# Tuning a nanobody against an RraB domain protein

Our target was a protein from Pseudomonadota that contains a regulator of ribonuclease activity B (RraB) domain. The binding site combined a helix, neighbouring strands and the loops around them.

Target sequence: MMTKEDVTELFANIAENAPWDLSQPLLWGYYFTNPTSEPLEQAATLLALQGYRPVELYQPELDDPAAPPVWVLHVEKAEVHGVDSLHARNGELMAFAQDNLLASYDGMDVGPVAAP

Starting nanobody: QWQLVESGGGLVQAGGSLRLSCTASGFDLSEVDTGWYRQTAGNEREWVALIKPSGSTGYADSVKGRFTISRDNAKNTVYLQMNSLKPEDTAVYYCTARTRGKSEFFGFHYWGQGTPVTVSS

However plausible they look, all the structures and binding effects here were computed, not measured. Numbering runs sequentially along each chain, without an antibody scheme.

At the start, the binder's CDR3 lay along a target strand, its backbone hydrogen-bonded to target Met108 and Val110. Every mutation was made in the binder, on top of the best design so far, which we'll call the baseline.

## Variant 1

Arg98 to Lys with Gly107 to Arg rendered the binder less potent in predicted binding. Binder Arg98 had only grazed the target, while Gly107 had made backbone hydrogen bonds to target Met108 and Val110. No reliable pose emerged. Perhaps a long side chain crowded that backbone pairing.

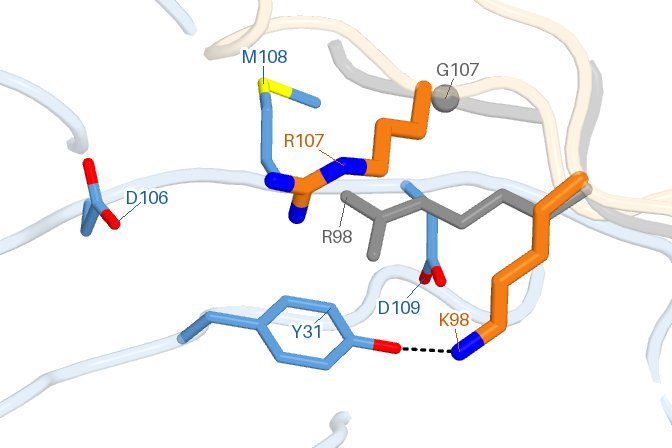
Gly107 to Arg and Arg98 to Lys near target Tyr31, Met108 and Asp109, with old side chains gray, new ones orange and target residues blue. These views use one predicted model apiece and draw its polar contacts as dashes; the text counts only contacts that most of the models share.

## Variant 2

The Ser56 to Lys, His109 to Arg variant was expected to bind on par with the baseline. Binder His109 had hydrogen-bonded to target Asp109. Arginine formed a salt bridge there, hydrogen-bonded to target Tyr31 and kept the backbone bond to target Val110, while binder Lys56 rested against target Glu61. Positive charges suit such acidic neighbours, yet the new contacts brought no clear gain, and neither mutation was kept.

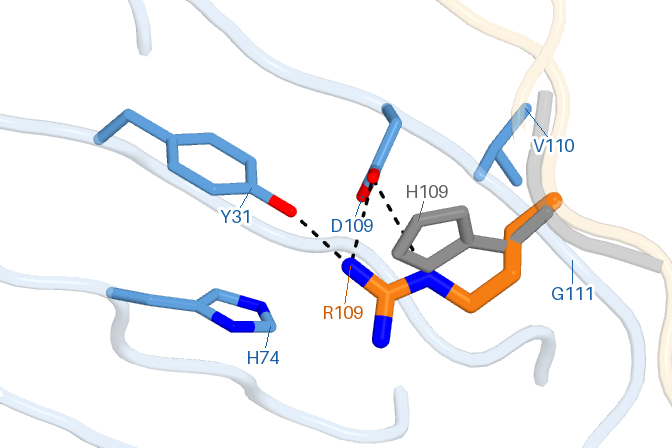
His109 to Arg beside target Tyr31, Asp109 and Val110.

## Variant 3

With Lys102 to His, Phe105 to Leu and Phe106 to Gly, the modelled grip was looser than before. Both phenylalanines had packed against target Met2 and Met108, whereas the lysine was peripheral. The binder could not be placed confidently, plausibly because so much hydrophobic surface was gone.

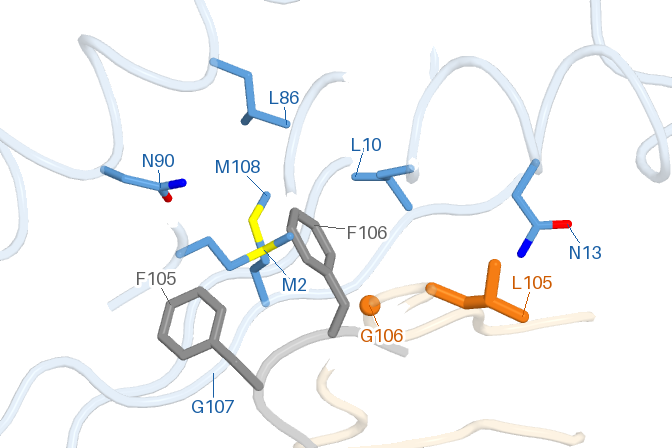
Phe105 to Leu and Phe106 to Gly, overlaid on the baseline pose near target Met2, Leu10 and Met108.

## Variant 4

Next came Lys102 to Gly, Phe105 to His and Phe108 to Gly; predicted binding was diminished. Binder Phe108 had covered a hydrophobic patch of target Leu10, Ile14, Trp20 and Val110. Glycine would leave it bare, but with three mutations and no dependable pose, the cause stayed open.

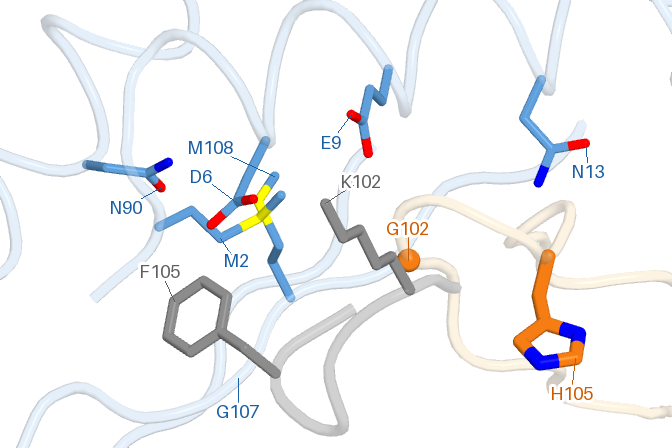
Phe105 to His and Lys102 to Gly, overlaid on the baseline pose near target Met2, Asp6 and Glu9.

## Variant 5

In the calculations, Lys102 to Tyr with Phe106 to Asp appeared to compromise binding. Binder Phe106 had sat against target Met2, Leu10 and Met108. The new pose was uncertain, but burying a carboxylate among those nonpolar side chains would probably be costly.

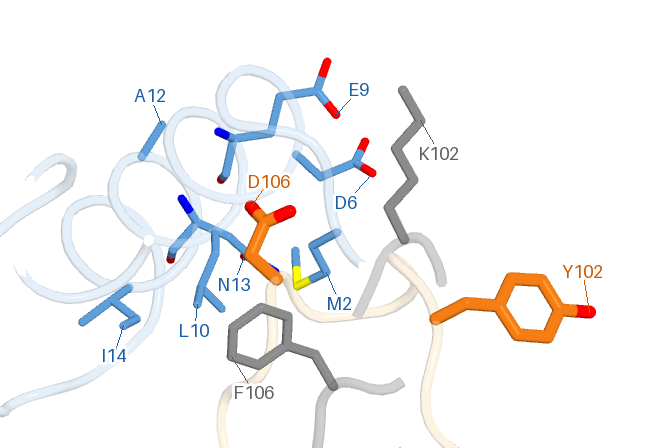
Phe106 to Asp and Lys102 to Tyr, overlaid on the baseline pose near target Asp6, Glu9 and Leu10.

## Variant 6

Phe105 to Ile with Gly107 to Tyr made for a weaker predicted binder. Both original residues had bonded to the backbone of target Met108, and no convincing complex remained. A branched residue at one position or a bulky ring at the other may have disturbed the pairing.

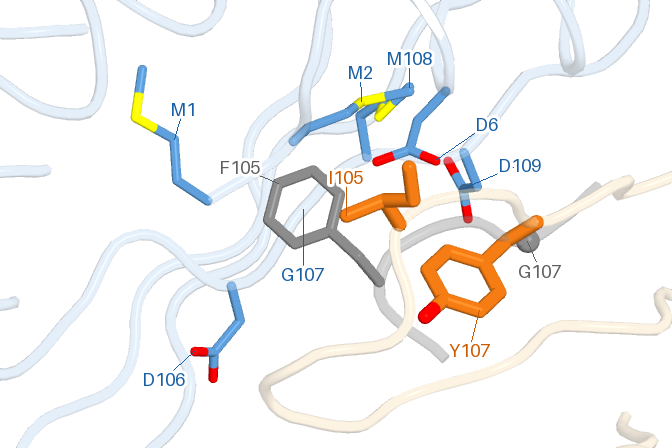
Phe105 to Ile and Gly107 to Tyr near target Met2, Met108 and Asp109.

## Variant 7

The Lys52 to Gln, His109 to Leu variant was expected to bind more weakly than the baseline. Binder Lys52, in CDR2, had merely brushed target Glu61. The variant had no trustworthy pose, but leucine's side chain could not have replaced histidine's hydrogen bond to target Asp109.

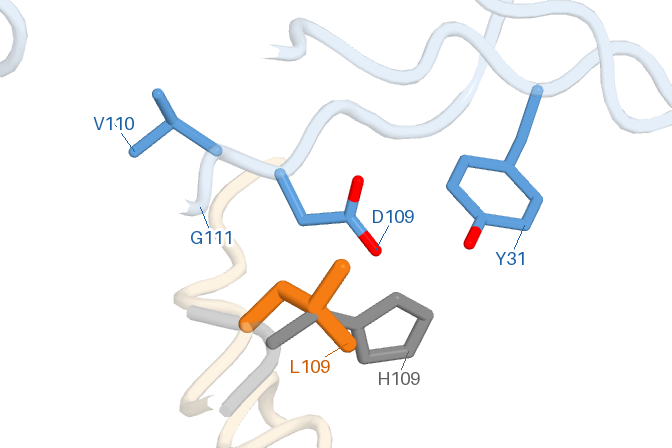
His109 to Leu near target Tyr31, Asp109 and Val110.

## Variant 8

With Ser56 to Asn and His109 to Leu, the computed grip loosened. Binder Ser56 had scarcely reached target Glu61, and the pose was again unresolved. Two losses sharing leucine cast suspicion on a nonpolar group beside target Asp109, although leucine was never tried alone.

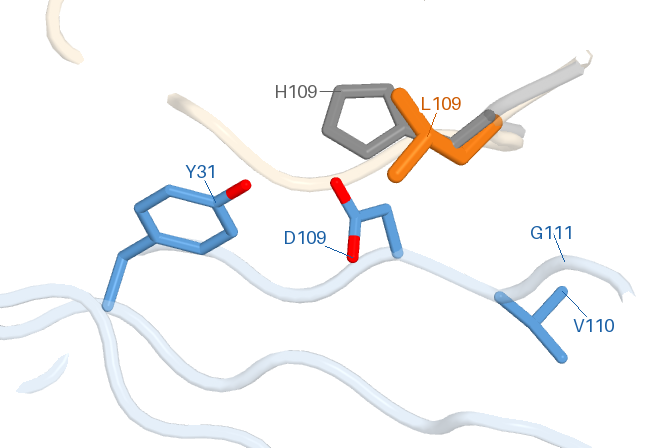
His109 to Leu, overlaid on the baseline pose near target Tyr31 and Asp109.

## Variant 9

This variant carried Phe105 to Met, Gly107 to Tyr and Phe108 to Val; predicted binding was reduced. These positions had supplied both backbone pairing and hydrophobic packing, and the binder found no clear placement. Crowding by tyrosine was again one possible cause.

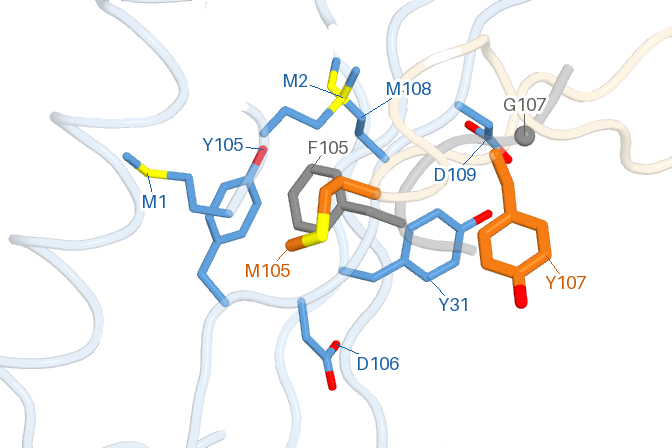
Phe105 to Met and Gly107 to Tyr, overlaid on the baseline pose near target Met2, Met108 and Asp109.

## Variant 10

By prediction, Arg98 to Val with His109 to Ile appeared to impair binding. Both original side chains had lain near target Asp109, though arginine hardly touched it. Lacking a credible pose, we could only infer that this acidic spot preferred polar company.

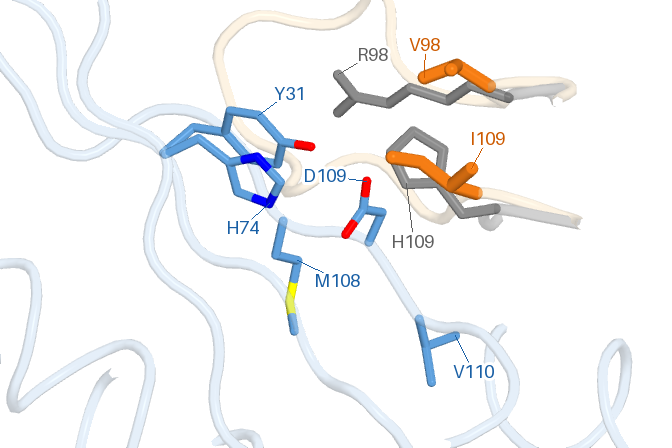
His109 to Ile and Arg98 to Val, overlaid on the baseline pose near target Tyr31 and Asp109.

## Variant 11

Phe106 to Met with Phe108 to Val left the binder neither more nor less potent in predicted binding. Both positions lost target Leu10, but methionine still touched target Met2 and Met108, and valine still met target Ile14, Trp20 and Val110. Smaller hydrophobic residues apparently sufficed. The starting design remained the baseline.

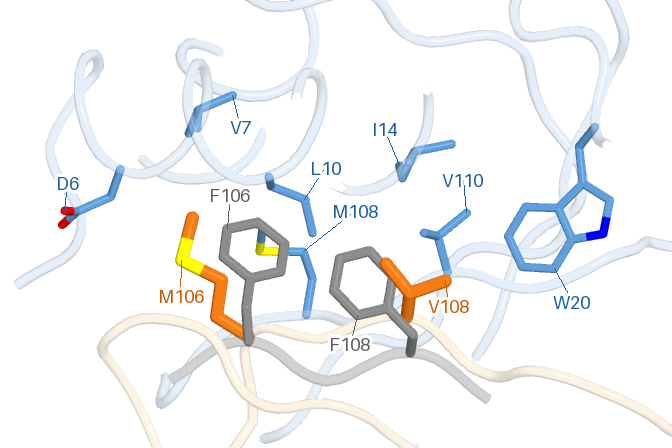
Phe106 to Met and Phe108 to Val among target Leu10, Ile14, Trp20 and Met108.

## Variant 12

The Lys52 to Arg, Arg98 to Lys, Phe106 to Tyr variant was expected to bind more strongly than the baseline. Binder Arg52 turned a glancing contact with target Glu61 into a salt bridge, while Lys98 stayed marginal. Binder Tyr106 lost target Met108 but kept Met2 and Leu10, and its hydroxyl may have suited the nearby acidic helix.

Either the salt bridge or the tyrosine could have helped. All three mutations entered the new baseline.

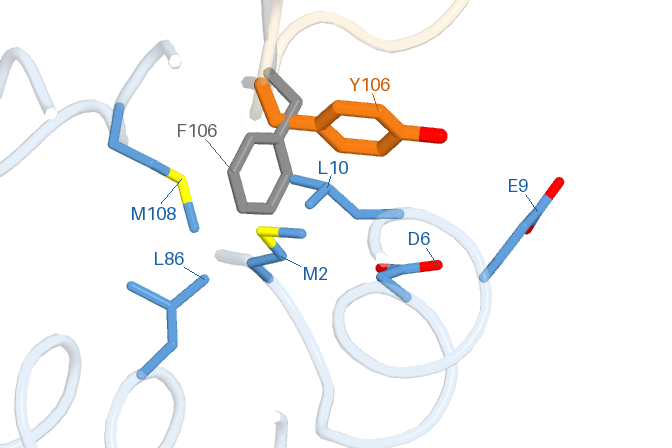
Phe106 to Tyr near target Met2, Asp6, Glu9 and Leu10.

## Variant 13

With Glu104 to Gly and Gly107 to Ser, the modelled grip was looser than before. Binder position 104 had no lasting target contact either way, serine retained the backbone bonds, and binder Lys98 even gained a salt bridge to target Asp109. The contacts did not explain the loss; altered loop flexibility was one possibility.

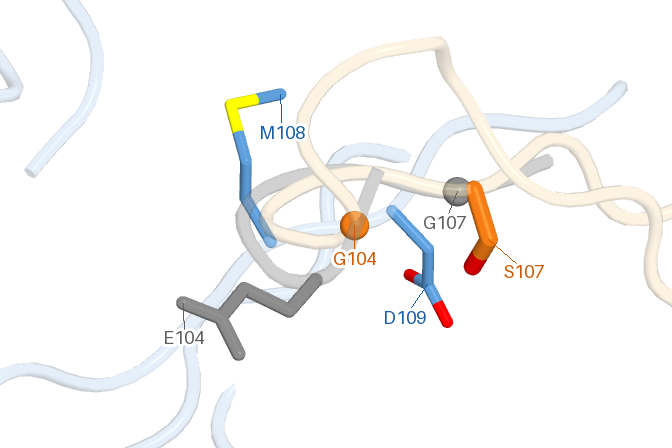
Gly107 to Ser and Glu104 to Gly, with target Met108 and Asp109.

## Variant 14

In the calculations, Asp28 to Thr with Thr99 to Ile appeared to boost binding greatly. Neither position, in CDR1 and CDR3 respectively, touched the target steadily before or after. Elsewhere, binder Gln1 gained a backbone hydrogen bond to target Asn17, binder Tyr94 reached target Pro116, and binder Tyr106 reached target Asp6. Meanwhile, the binder's first two residues lost packing against target Pro19 and Asn13.

These small shifts hardly accounted for so large a gain, so the mutations may have acted by shaping the loops. Both were carried into the baseline.

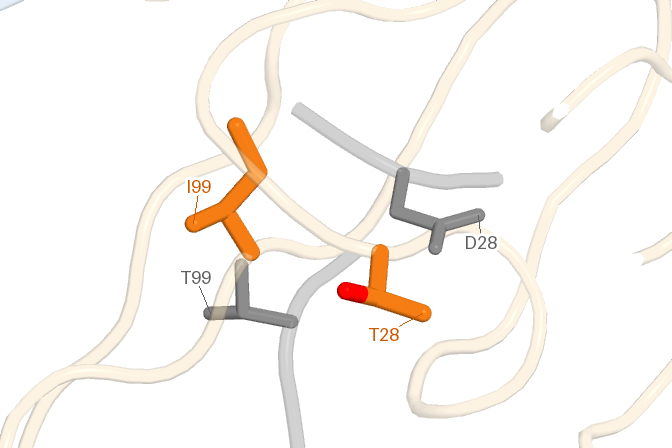
Asp28 to Thr and Thr99 to Ile, with no target residue close enough to draw.

## Variant 15

Lys98 to Thr, Tyr106 to Asn and Tyr110 to Met rendered the binder far less potent in predicted binding. Binder Tyr106 had packed against target Met2, Asp6 and Leu10 and hydrogen-bonded to Glu9; asparagine offered only a bond to the backbone of target Met108. Binder Met110 kept target Trp20 but lost Ala18 and Pro19, and Thr98 made no stable contact. Losing the broad faces of both rings was a likely cost.

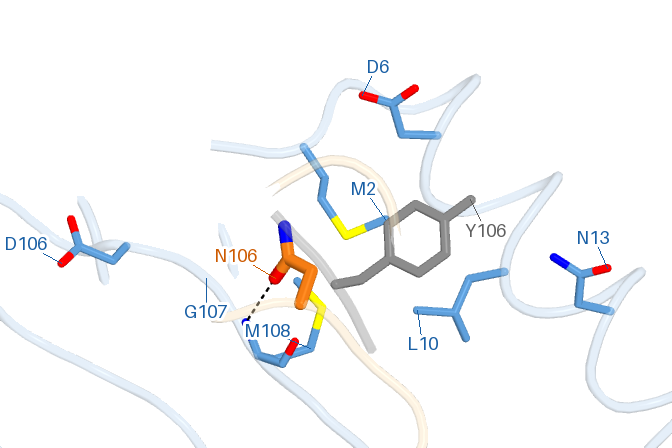
Tyr106 to Asn near target Met2, Asp6, Leu10 and Met108.

## Variant 16

The Lys98 to Arg, Ser103 to Tyr variant was expected to bind far more weakly than the baseline. Both original residues had only skimmed the target, serine at target Asp6, and no reliable pose emerged. Arginine had been accommodated in the starting design, which pointed toward tyrosine's bulk, though arginine might have fitted the altered loop differently.

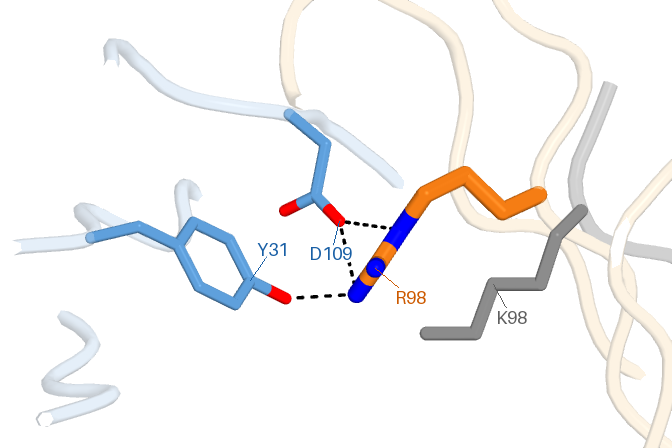
Lys98 to Arg near target Tyr31 and Asp109.

## Variant 17

With Phe108 to Met and Tyr110 to Arg, the computed grip was much looser than before. Both rings had packed around target Trp20, and the variant could not be positioned with confidence. Since valine had been tolerated at binder position 108, a charge beside target Ala18, Pro19 and Trp20 seemed the likelier problem, but neither mutation was isolated.

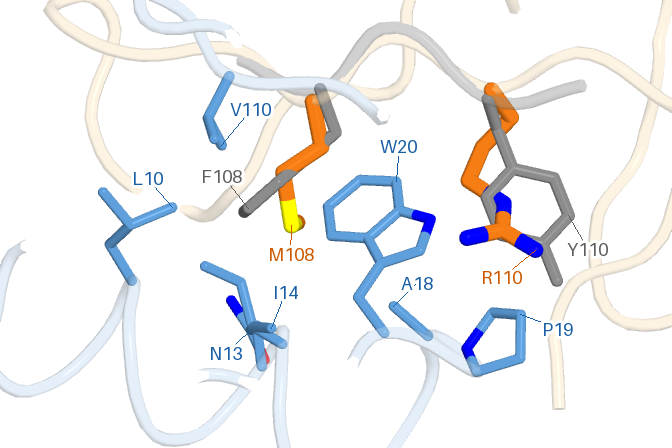
Phe108 to Met and Tyr110 to Arg near target Ile14, Ala18, Pro19 and Trp20.

## What this target wants from a binder

The best design was variant 14, carrying Asp28 to Thr, Lys52 to Arg, Arg98 to Lys, Thr99 to Ile and Phe106 to Tyr. It was predicted to bind far better than the start, with moderate confidence in its interface.

Final sequence: QWQLVESGGGLVQAGGSLRLSCTASGFTLSEVDTGWYRQTAGNEREWVALIRPSGSTGYADSVKGRFTISRDNAKNTVYLQMNSLKPEDTAVYYCTAKIRGKSEFYGFHYWGQGTPVTVSS

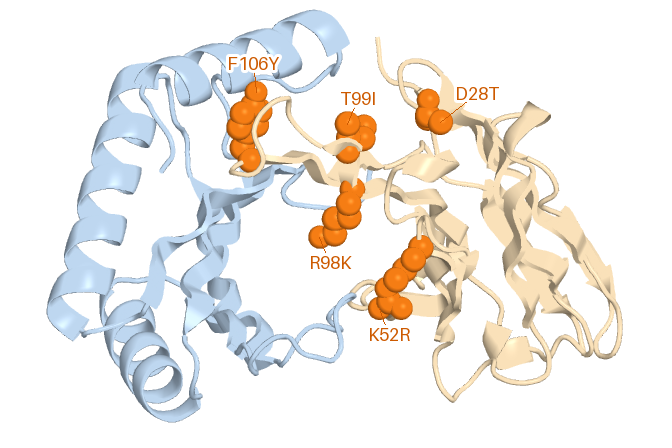
The final complex, with the target pale blue, the binder pale orange and side chains changed from the start as orange spheres.

The predictions favored a CDR3 whose backbone, at positions 105, 107 and 109, paired with target Met108 and Val110. The best design kept Phe105 and Gly107, and every variant replacing either fared worse. Binder position 106 suited an aromatic or sizeable hydrophobic residue, 108 a hydrophobic one, 109 histidine or arginine, and 110 its tyrosine. Framework residues Gln1, Trp2, Tyr94 and Trp111 supplied flanking contacts.

Beyond that core, the predictions favored the combination that included Arg52 opposite target Glu61, and especially Thr28 with Ile99, outside direct contact. They argued against bulk at binder position 107, glycine or small polar residues at 106, and aliphatic residues at 109. Because mutations always came in groups, each of these preferences remained an inference.